Side-chain chemistry at a nanobody interface with a KTSC domain

The site on this KTSC domain-containing protein posed a problem of mixed chemistry, with charged and nonpolar side chains sharing one surface. Burying a nonpolar group is generally favorable, but burying a polar one strips away water that the binder must replace with a suitable partner. A series of nanobody variants offered different ways of striking that balance.

The target sequence was: MYSYELYLNILITINKYIMNIKVSNLVSDSGNNIANQFSIRTPKGRYFQSYDSMIAFVPYHGLIKLDATYWDYSRTTSKYRNKFLGLTTDQIKQRIKDKTIKLTNLNK

The starting nanobody sequence was: QLQLQESGPGLVKPSETLSLTCTVSGGSITSAFYDWSWIRQPPGKGLEWIGHIYNGVAPEYNPSLENRVTISVDTSKNQFSLKLSSVTAADTAVYYCARSPFGYPGPDAIDYRGQGTLVTVSS

Computed backbone of the complex, before any changes:
């Protein structure tokens, strides 16, 4: 267990880092930015946005969430959603059925 | 069980590029819940975070090194790699690859790391 002063310094450092919002492009396997496909790191987790639609949310704690309307909207959405989540479409469908991924409204 | 193993040359000449690969077994580098990190420990000094990569997203780097560092992923081999260019004797260190829950920067947020590999920069 850390001393109180060390524990407080760790918490301050963690809060400074994770309170920032950072937008980054998804990248190809060769490291090139992929247009209109974004990772958004927030204090509560990481979102995947495709064009203007929020598609997925990976929280620090809890279950992955997908936008009920747009999660499987197009081939482009599905391709980069899968890359972001590290899951296949079949795996995602199975996890929706067994409720280890939640469908919700991420765009309201 | 998850294992991380560093590989690459243990000796690099000054001004050249240090190149290391981390092979991950017993888990996937495409997991949505983890960042994959490089850290190092120079002799007699503390751990220094080099950078990390979240699958499919541009890497984040320590600002003091960012002009010389490239971290990349090969998902087909379940590997991620470090290139550090223009090395000097100051880059001599034990290099570790590591997994961290995403959102926790620095060495204190690491839940698994490799055994480390010494890289010496010397003529």
């Amino acid at each position: 267990m850390y001393s109180y002063e060390l524990y407080l310094n760790i918490l301050i450092t963690i809060n400074k880092y994770i309170m920032n919002i950072k937008v980054s492009n998804l990248v190809s396997d060769s490291g090139n930015n992929i247009a209109n496909q974004f990772s958004i790191r927030t204090p509560k987790g990481r979102y995947f946005q495709s064009y203007d639609s929020m598609i997925a949310f990976v929280p620090y704690h809890g279950l992955i969430k997908l936008d009920a309307t747009y999660w499987d909207y197009s081939r482009t959405t599905s391709k980069y959603r899968n890359k972001f989540l590290g899951l296949t479409t079949d795996q995602i469908k199975q996890r929706i059925k067994d409720k280890t991924i939640k469908l919700t409204n991420l765009n309201k | 069980q998850l294992q991380l193993q560093e590989s690459g040359p243990g000796l690099v000449k000054p001004s050249e590029t240090l190149s290391l690969t981390c092979t991950v077994s017993g888990g996937s580098i495409t997991s949505a819940f983890y960042d994959w990190s490089w850290i190092r420990q120079p002799p007699g000094k503390g751990l220094e975070w080099i950078g990390h990569i979240y699958n499919g997203v541009a890497p984040e780097y320590n600002p003091s090194l960012e002009n010389r560092v490239t971290i990349s992923v090969d998902t087909s081999k379940n590997q991620f790699s470090l290139k550090l260019s223009s090395v000097t004797a100051a880059d001599t260190a034990v290099y570790y690859c590591a997994r961290s829950p995403f959102g926790y920067p620095g060495p204190d947020a690491i839940d698994y790391r490799g055994q480390g590999t010494l890289v010496t920069v010397s003529s």

All structures and changes in binding described here were computed, and none was measured. Residues were numbered sequentially along each chain, without an antibody numbering scheme. Each candidate carried one swap in the nanobody and was compared with the working design, the best variant up to that point.

The first candidate, Y54W in CDR2, raised computed binding and became the working design. Tyrosine had rested against target R46 and F84 and hydrogen-bonded to the F84 backbone. Tryptophan kept both packing partners and also reached target V58. The nanobody shifted, its N55 taking over the hydrogen bond and its V57 pairing with the backbone of target V27, while its A32 and F33 lost some packing. The broader ring probably covered this partly nonpolar surface better.

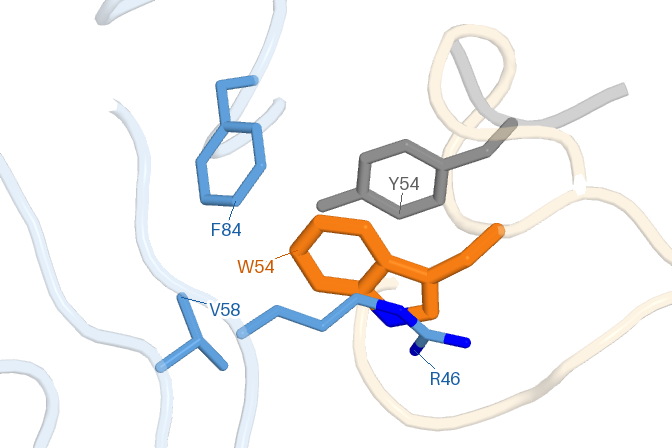
Y54W is shown with the old side chain in gray, the new one in orange, and target R46, V58 and F84 in blue. Throughout, dashed lines are the polar contacts of just the one model drawn; a bond that most other predictions lack is treated as absent in the text.

With A109F in CDR3, computed binding went down. Alanine had only grazed target L11, and phenylalanine found no lasting partner as the pose shifted. A large nonpolar group helps mainly when it can be buried, and this one apparently disturbed the fit without finding such a place.

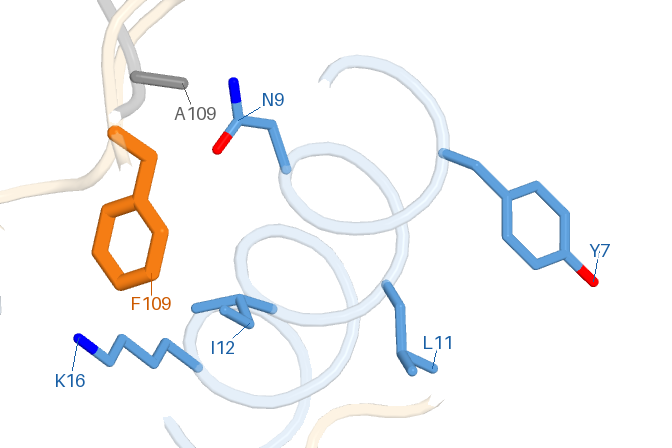
A109F is shown with target Y7, N9, L11, I12 and K16.

The CDR1 swap D35N lowered computed binding. Aspartate had formed a salt bridge with target R46, whereas asparagine made no consistent contact. Because the two side chains are nearly the same size and shape, the missing negative charge was the likely cause, and aspartate was retained.

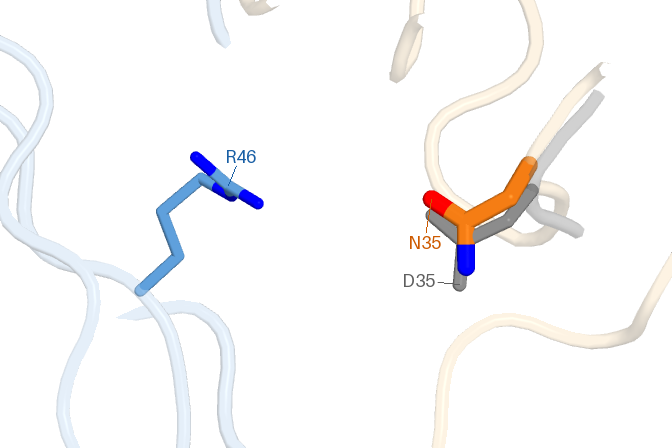
D35N appears alongside target R46.

Computed binding fell sharply with N55V in CDR2. Asparagine had donated a hydrogen bond to the backbone of target F84, near the end of a helix. The valine variant could not be placed reliably on the target, so its contacts were unknown. Valine has no side-chain donor and branches close to the backbone, and either feature could have unsettled the loop.

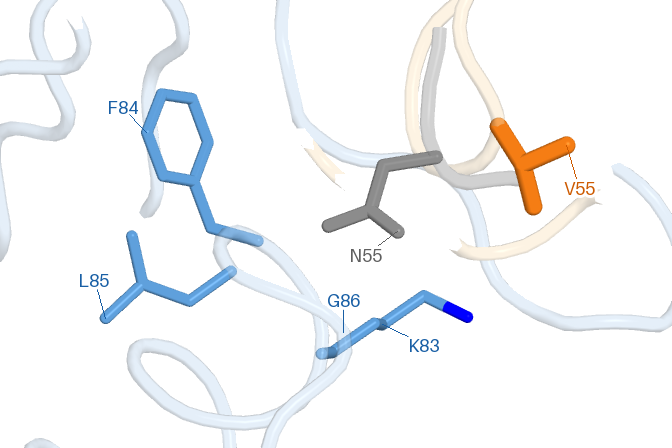
N55V is drawn with target K83, F84, L85 and G86.

Two residues along, V57I brought computed binding down. Valine had touched target L26 and K83 while its backbone bonded to that of V27. Isoleucine preserved the bond and the K83 contact but exchanged L26 for F84, and the salt bridge from nanobody D35 to target R46 disappeared. One extra carbon seemed enough to alter how the loop sat.

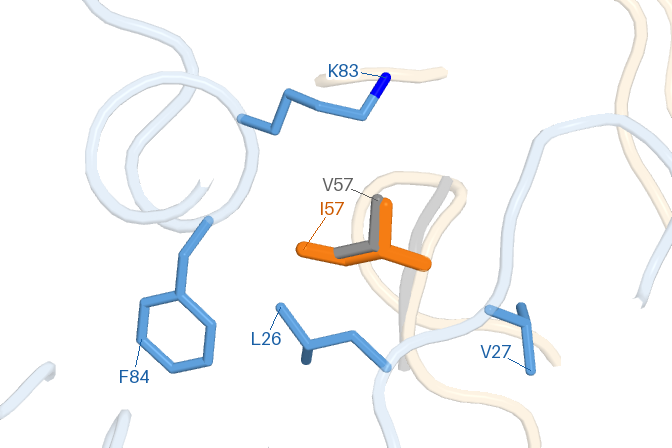
V57I is shown among target L26, V27, K83 and F84.

For P59D, also in CDR2, computed binding decreased. Both proline and aspartate lay against target V27. Nanobody A58 gained contact with target R46, while D35 lost its salt bridge to that arginine. A carboxylate was probably a poorer neighbor for valine than the nonpolar proline ring, which may also have steadied the backbone.

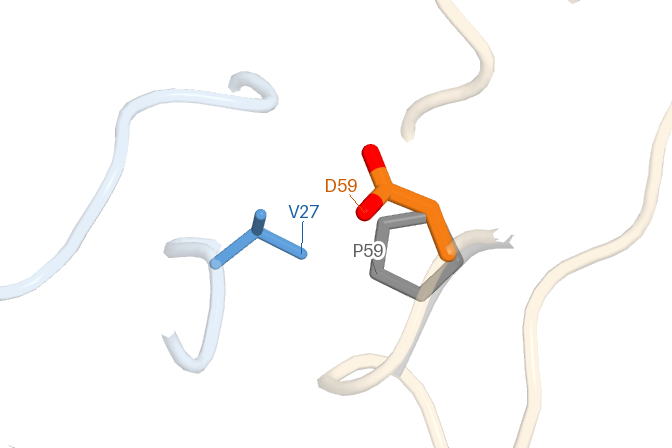
P59D is pictured beside target V27.

The CDR2 swap V57S sent computed binding far down. Where valine had packed against target L26 and K83, serine left the complex without a dependable modelled arrangement. Taken with the isoleucine result, this suggested that the position needed some nonpolar bulk, within narrow limits. The working design kept valine.

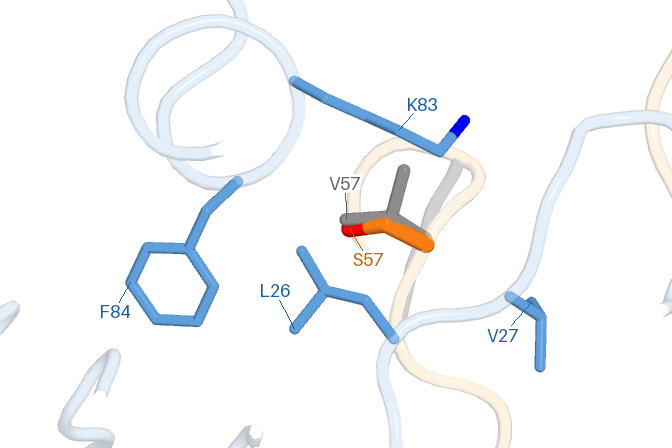
V57S appears with target L26, V27, K83 and F84.

F102N in CDR3 left computed binding essentially unchanged. Phenylalanine had spanned target R46, V58 and Y60, of which asparagine retained only Y60. As the pose shifted, nanobody A32 met target V58 and L85, and nanobody F33 met target I64, while CDR2 gave up some contacts. Gains in one loop may have offset losses in the others. With no net advantage, the swap was not carried forward.

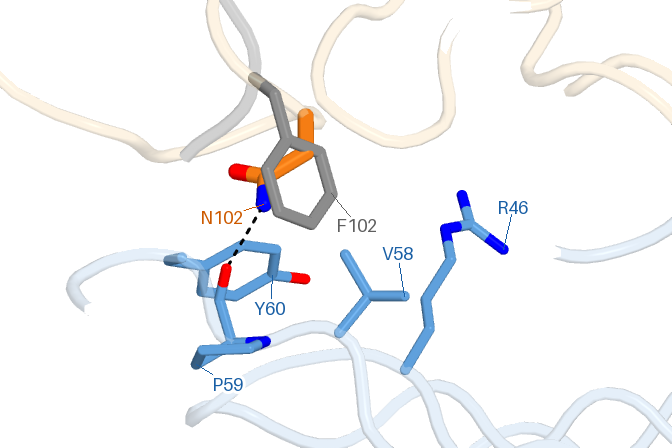
F102N is drawn with target R46, V58, P59 and Y60.

When the candidate carried E60G in CDR2, computed binding dropped. Glutamate had lain along target R41 and formed a salt bridge with it, whereas glycine merely brushed target Y17. Nanobody H52 also reached Y17, but the bridge from nanobody D35 to target R46 was lost. The added packing apparently could not replace the charge pairing with the arginines.

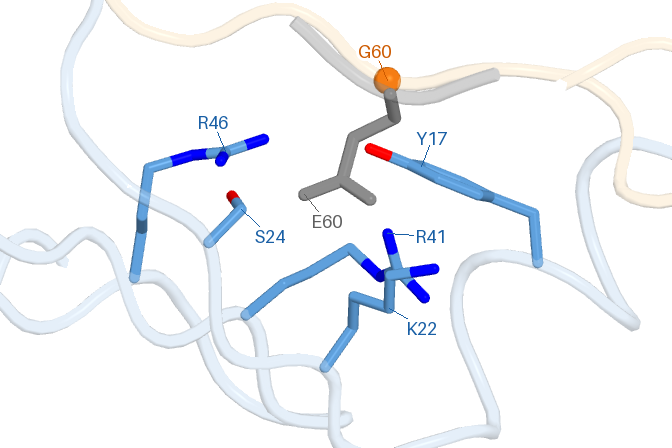
E60G is shown with target Y17, K22, S24, R41 and R46.

With S31N in CDR1, computed binding went up, and the swap joined Y54W in the working design. Neither serine nor asparagine held a steady contact with the target, so direct interactions did not explain the gain. The pose shifted, bringing nanobody A32 onto target V58 and L85 and nanobody F33 onto V58. In exchange, the nanobody lost the D35 salt bridge, the W54 contact with target V58 and the N55 bond to target F84. An indirect effect on the seating of CDR1 was plausible.

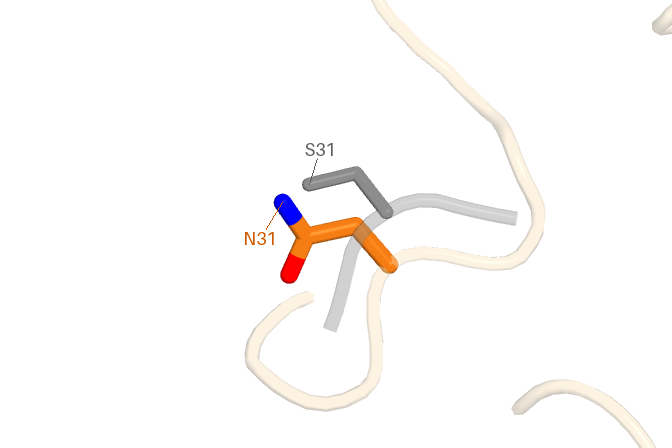
S31N is shown with no target residue near enough to be drawn.

G56L in CDR2 cut computed binding steeply. Glycine had made a main-chain hydrogen bond with target V27, a residue that leucine scarcely reached. In the altered pose, nanobody A32 moved from target V58 and L85 to G86, and the return of the nanobody's D35 salt bridge and N55 hydrogen bond did not compensate. This close backbone approach probably depended on glycine's small size or conformational freedom.

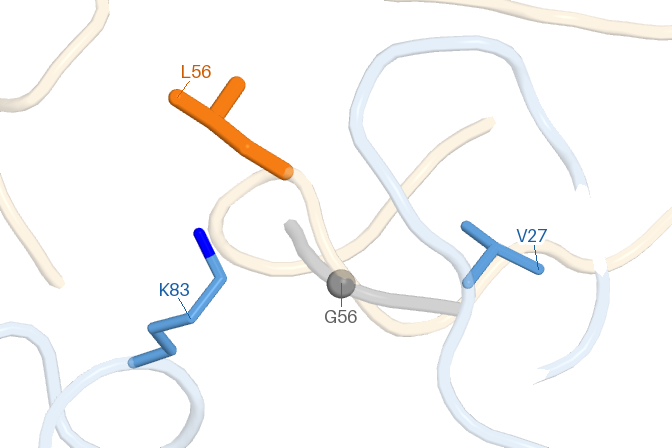
G56L is pictured with target V27 and K83.

The CDR1 swap A32I increased computed binding and was added to the working design. Isoleucine touched the same target residues as alanine, V58 and L85, but presumably filled the nonpolar space between them more completely. In CDR2, N55 regained its bond to target F84, V57 met target S39, and A58 formed a backbone hydrogen bond with target N25. These gains evidently outweighed the loss of nanobody F33's packing on target V58 and I64 and of a salt bridge from nanobody E60 to target K22.

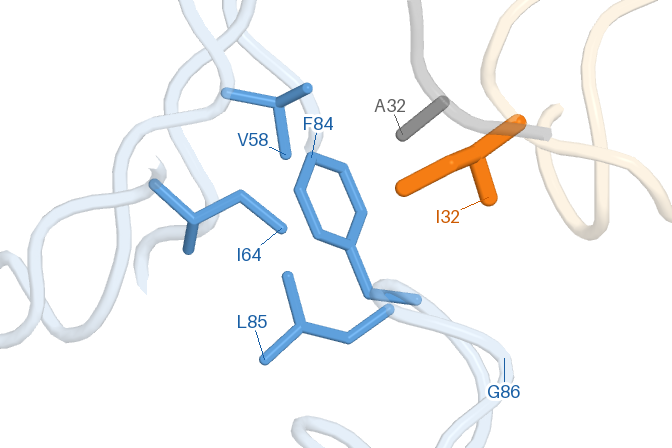
A32I is shown among target V58, I64, F84, L85 and G86.

Computed binding plunged with E60I in CDR2. In the working design, glutamate now formed salt bridges with both target R41 and R46. With isoleucine, no trustworthy pose emerged. As with glycine, loss of the negative charge was the likely problem, perhaps compounded by setting a branched hydrocarbon beside two charged groups.

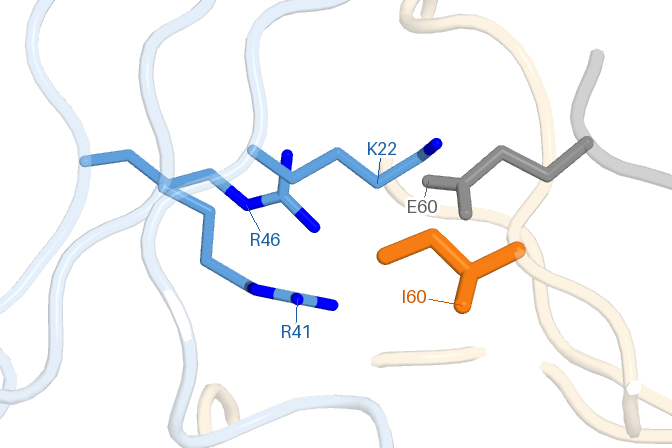
E60I appears with target K22, R41 and R46.

In CDR3, P105A reduced computed binding. Proline had rested on target Y17, whereas alanine made only a glancing contact with target K16 in a shifted pose. Proline rings often pack well against aromatic side chains and also restrain loops, so the swap may have removed both benefits.

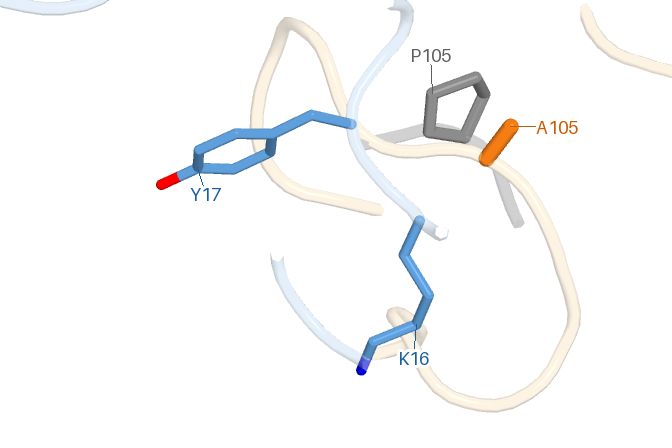
P105A is drawn beside target K16 and Y17.

The candidate with I32L in CDR1 showed a large fall in computed binding. Isoleucine had contacted both target V58 and L85, but leucine held only L85. The pose changed, and although CDR2 picked up other contacts, its hydrogen bonds from N55 to target K83 and from G56 to target V27 were lost. Since these side chains are isomers, the result pointed to shape: branching near the backbone seemed to fill this space in a way that branching farther out did not.

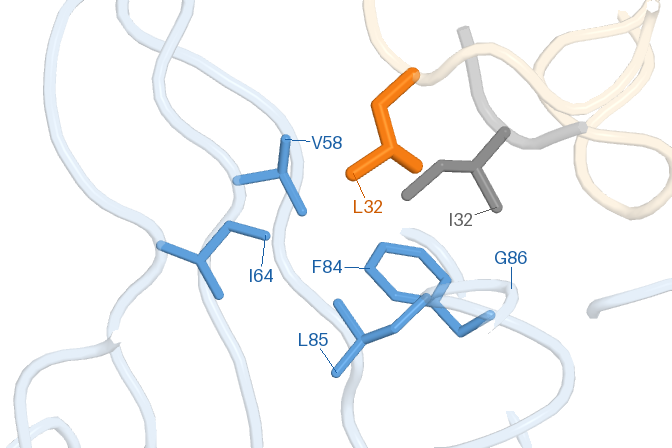
I32L is pictured with target V58, I64, F84, L85 and G86.

F102E in CDR3 drove computed binding far down. Glutamate kept the contact with target Y60 and formed a salt bridge with R46, but gave up phenylalanine's packing on R46 and V58. Neutral asparagine had been tolerated here in an earlier working design, so loss of the ring was probably only part of the explanation. Removing water from a carboxylate near nonpolar residues may have cost more than the salt bridge returned.

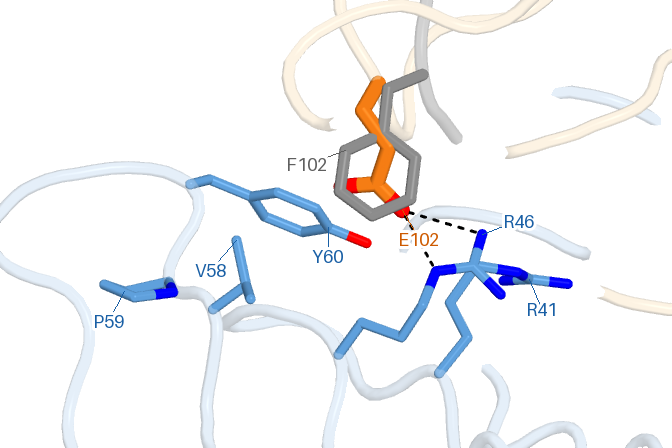
F102E is shown with target R41, R46, V58, P59 and Y60.

With E60D in CDR2, computed binding declined. Aspartate preserved the salt bridges to target R41 and R46, but contacts changed elsewhere. Target V58 lost nanobody I32 and gained W54, while the backbone bond to target V27 passed from nanobody G56 to V57. The shorter acid may have reached the arginines only at the expense of the neighboring fit.

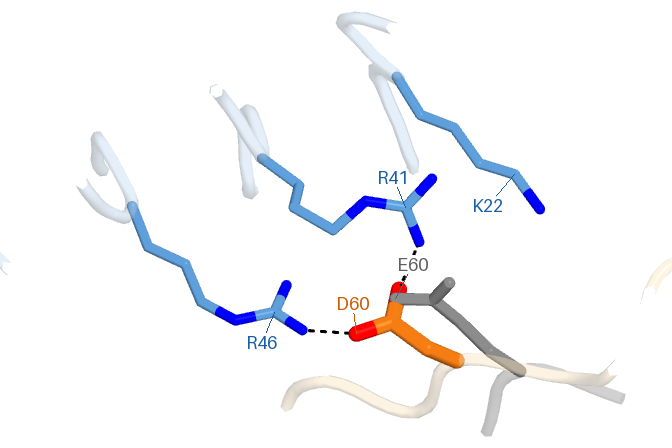
E60D is drawn with target K22, R41 and R46.

The CDR2 swap G56R lowered computed binding greatly. Arginine kept glycine's backbone bond to target V27, and it added packing and a hydrogen bond at target F84. However, nanobody N55 lost its bonds to the backbone of target K83 and F84, and nanobody V57 moved from target S39 to S24. The new side chain appeared to displace its neighbor's interactions, reinforcing the inference from leucine that this position had little room.

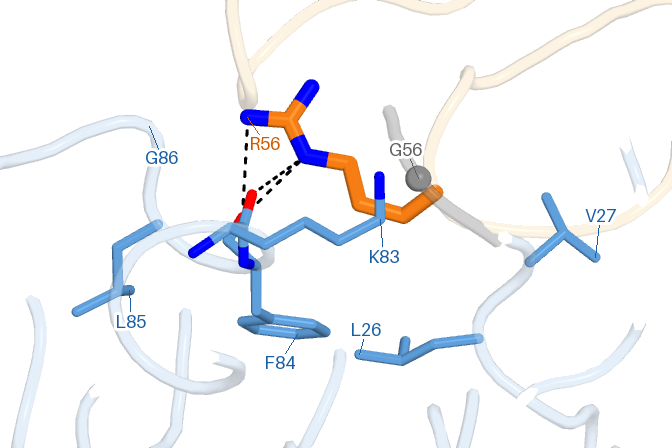
G56R appears among target L26, V27, K83, F84, L85 and G86.

Computed binding went down sharply for V57Y in CDR2. Valine had by now been sitting against target S39 and F84, whereas tyrosine touched L26, V27 and F84. The main-chain bonds from nanobody G56 to target V27 and from nanobody A58 to target N25 both vanished. The ring probably held the two backbones apart, consistent with the milder penalty for isoleucine.

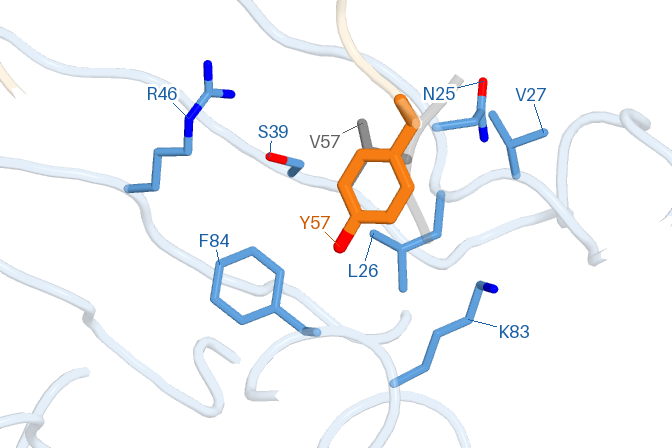
V57Y is shown with target N25, L26, V27, S39, R46, K83 and F84.

The best design of the series combined S31N+A32I+Y54W. Its computed binding was far above that of the starting nanobody, and its interface was predicted with confidence.

Its sequence was: QLQLQESGPGLVKPSETLSLTCTVSGGSITNIFYDWSWIRQPPGKGLEWIGHIWNGVAPEYNPSLENRVTISVDTSKNQFSLKLSSVTAADTAVYYCARSPFGYPGPDAIDYRGQGTLVTVSS

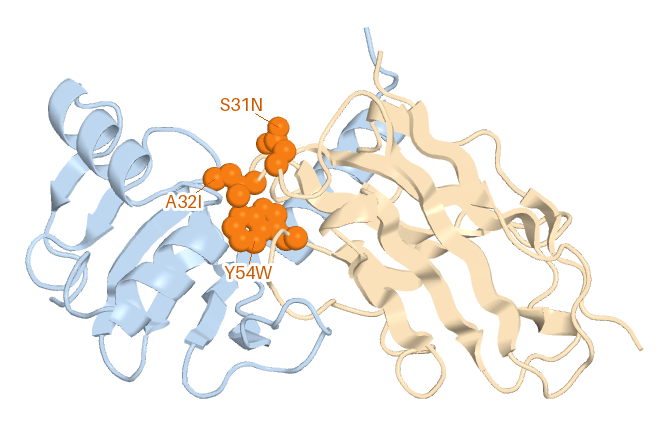
The whole final complex is shown with the target in pale blue, the nanobody in pale orange, and the side chains that differ from the start as orange spheres.

The predictions favored a binder whose CDR2 lay close against the target backbone. Nanobody G56 and A58 paired with the main chain of target V27 and N25, while N55 supplied a polar side chain for the backbone of target K83 and F84. Within that loop, position 54 did best with a broad aromatic ring against target R46 and F84, position 57 with a compact nonpolar valine, and position 60 with an acid of glutamate's length facing target R41 and R46. The other loops added nonpolar packing: I32 on target V58 and L85, F102 on target R46, V58 and Y60, and P105 on target Y17. Asparagine at nanobody position 31 and aspartate at 35 were also preferred when tested, though neither held a steady contact in the final complex.

The same predictions disfavored large side chains at nanobody position 56, a smaller polar or bulkier residue at 57, loss of the hydrogen-bond donor at 55, loss of the charge at 60, and leucine at 32. Added acids at 59 or 102 and added bulk at 109 were also unfavorable. Against this target, a new contact was not enough to raise computed binding unless it also suited the packing and backbone hydrogen bonds around it.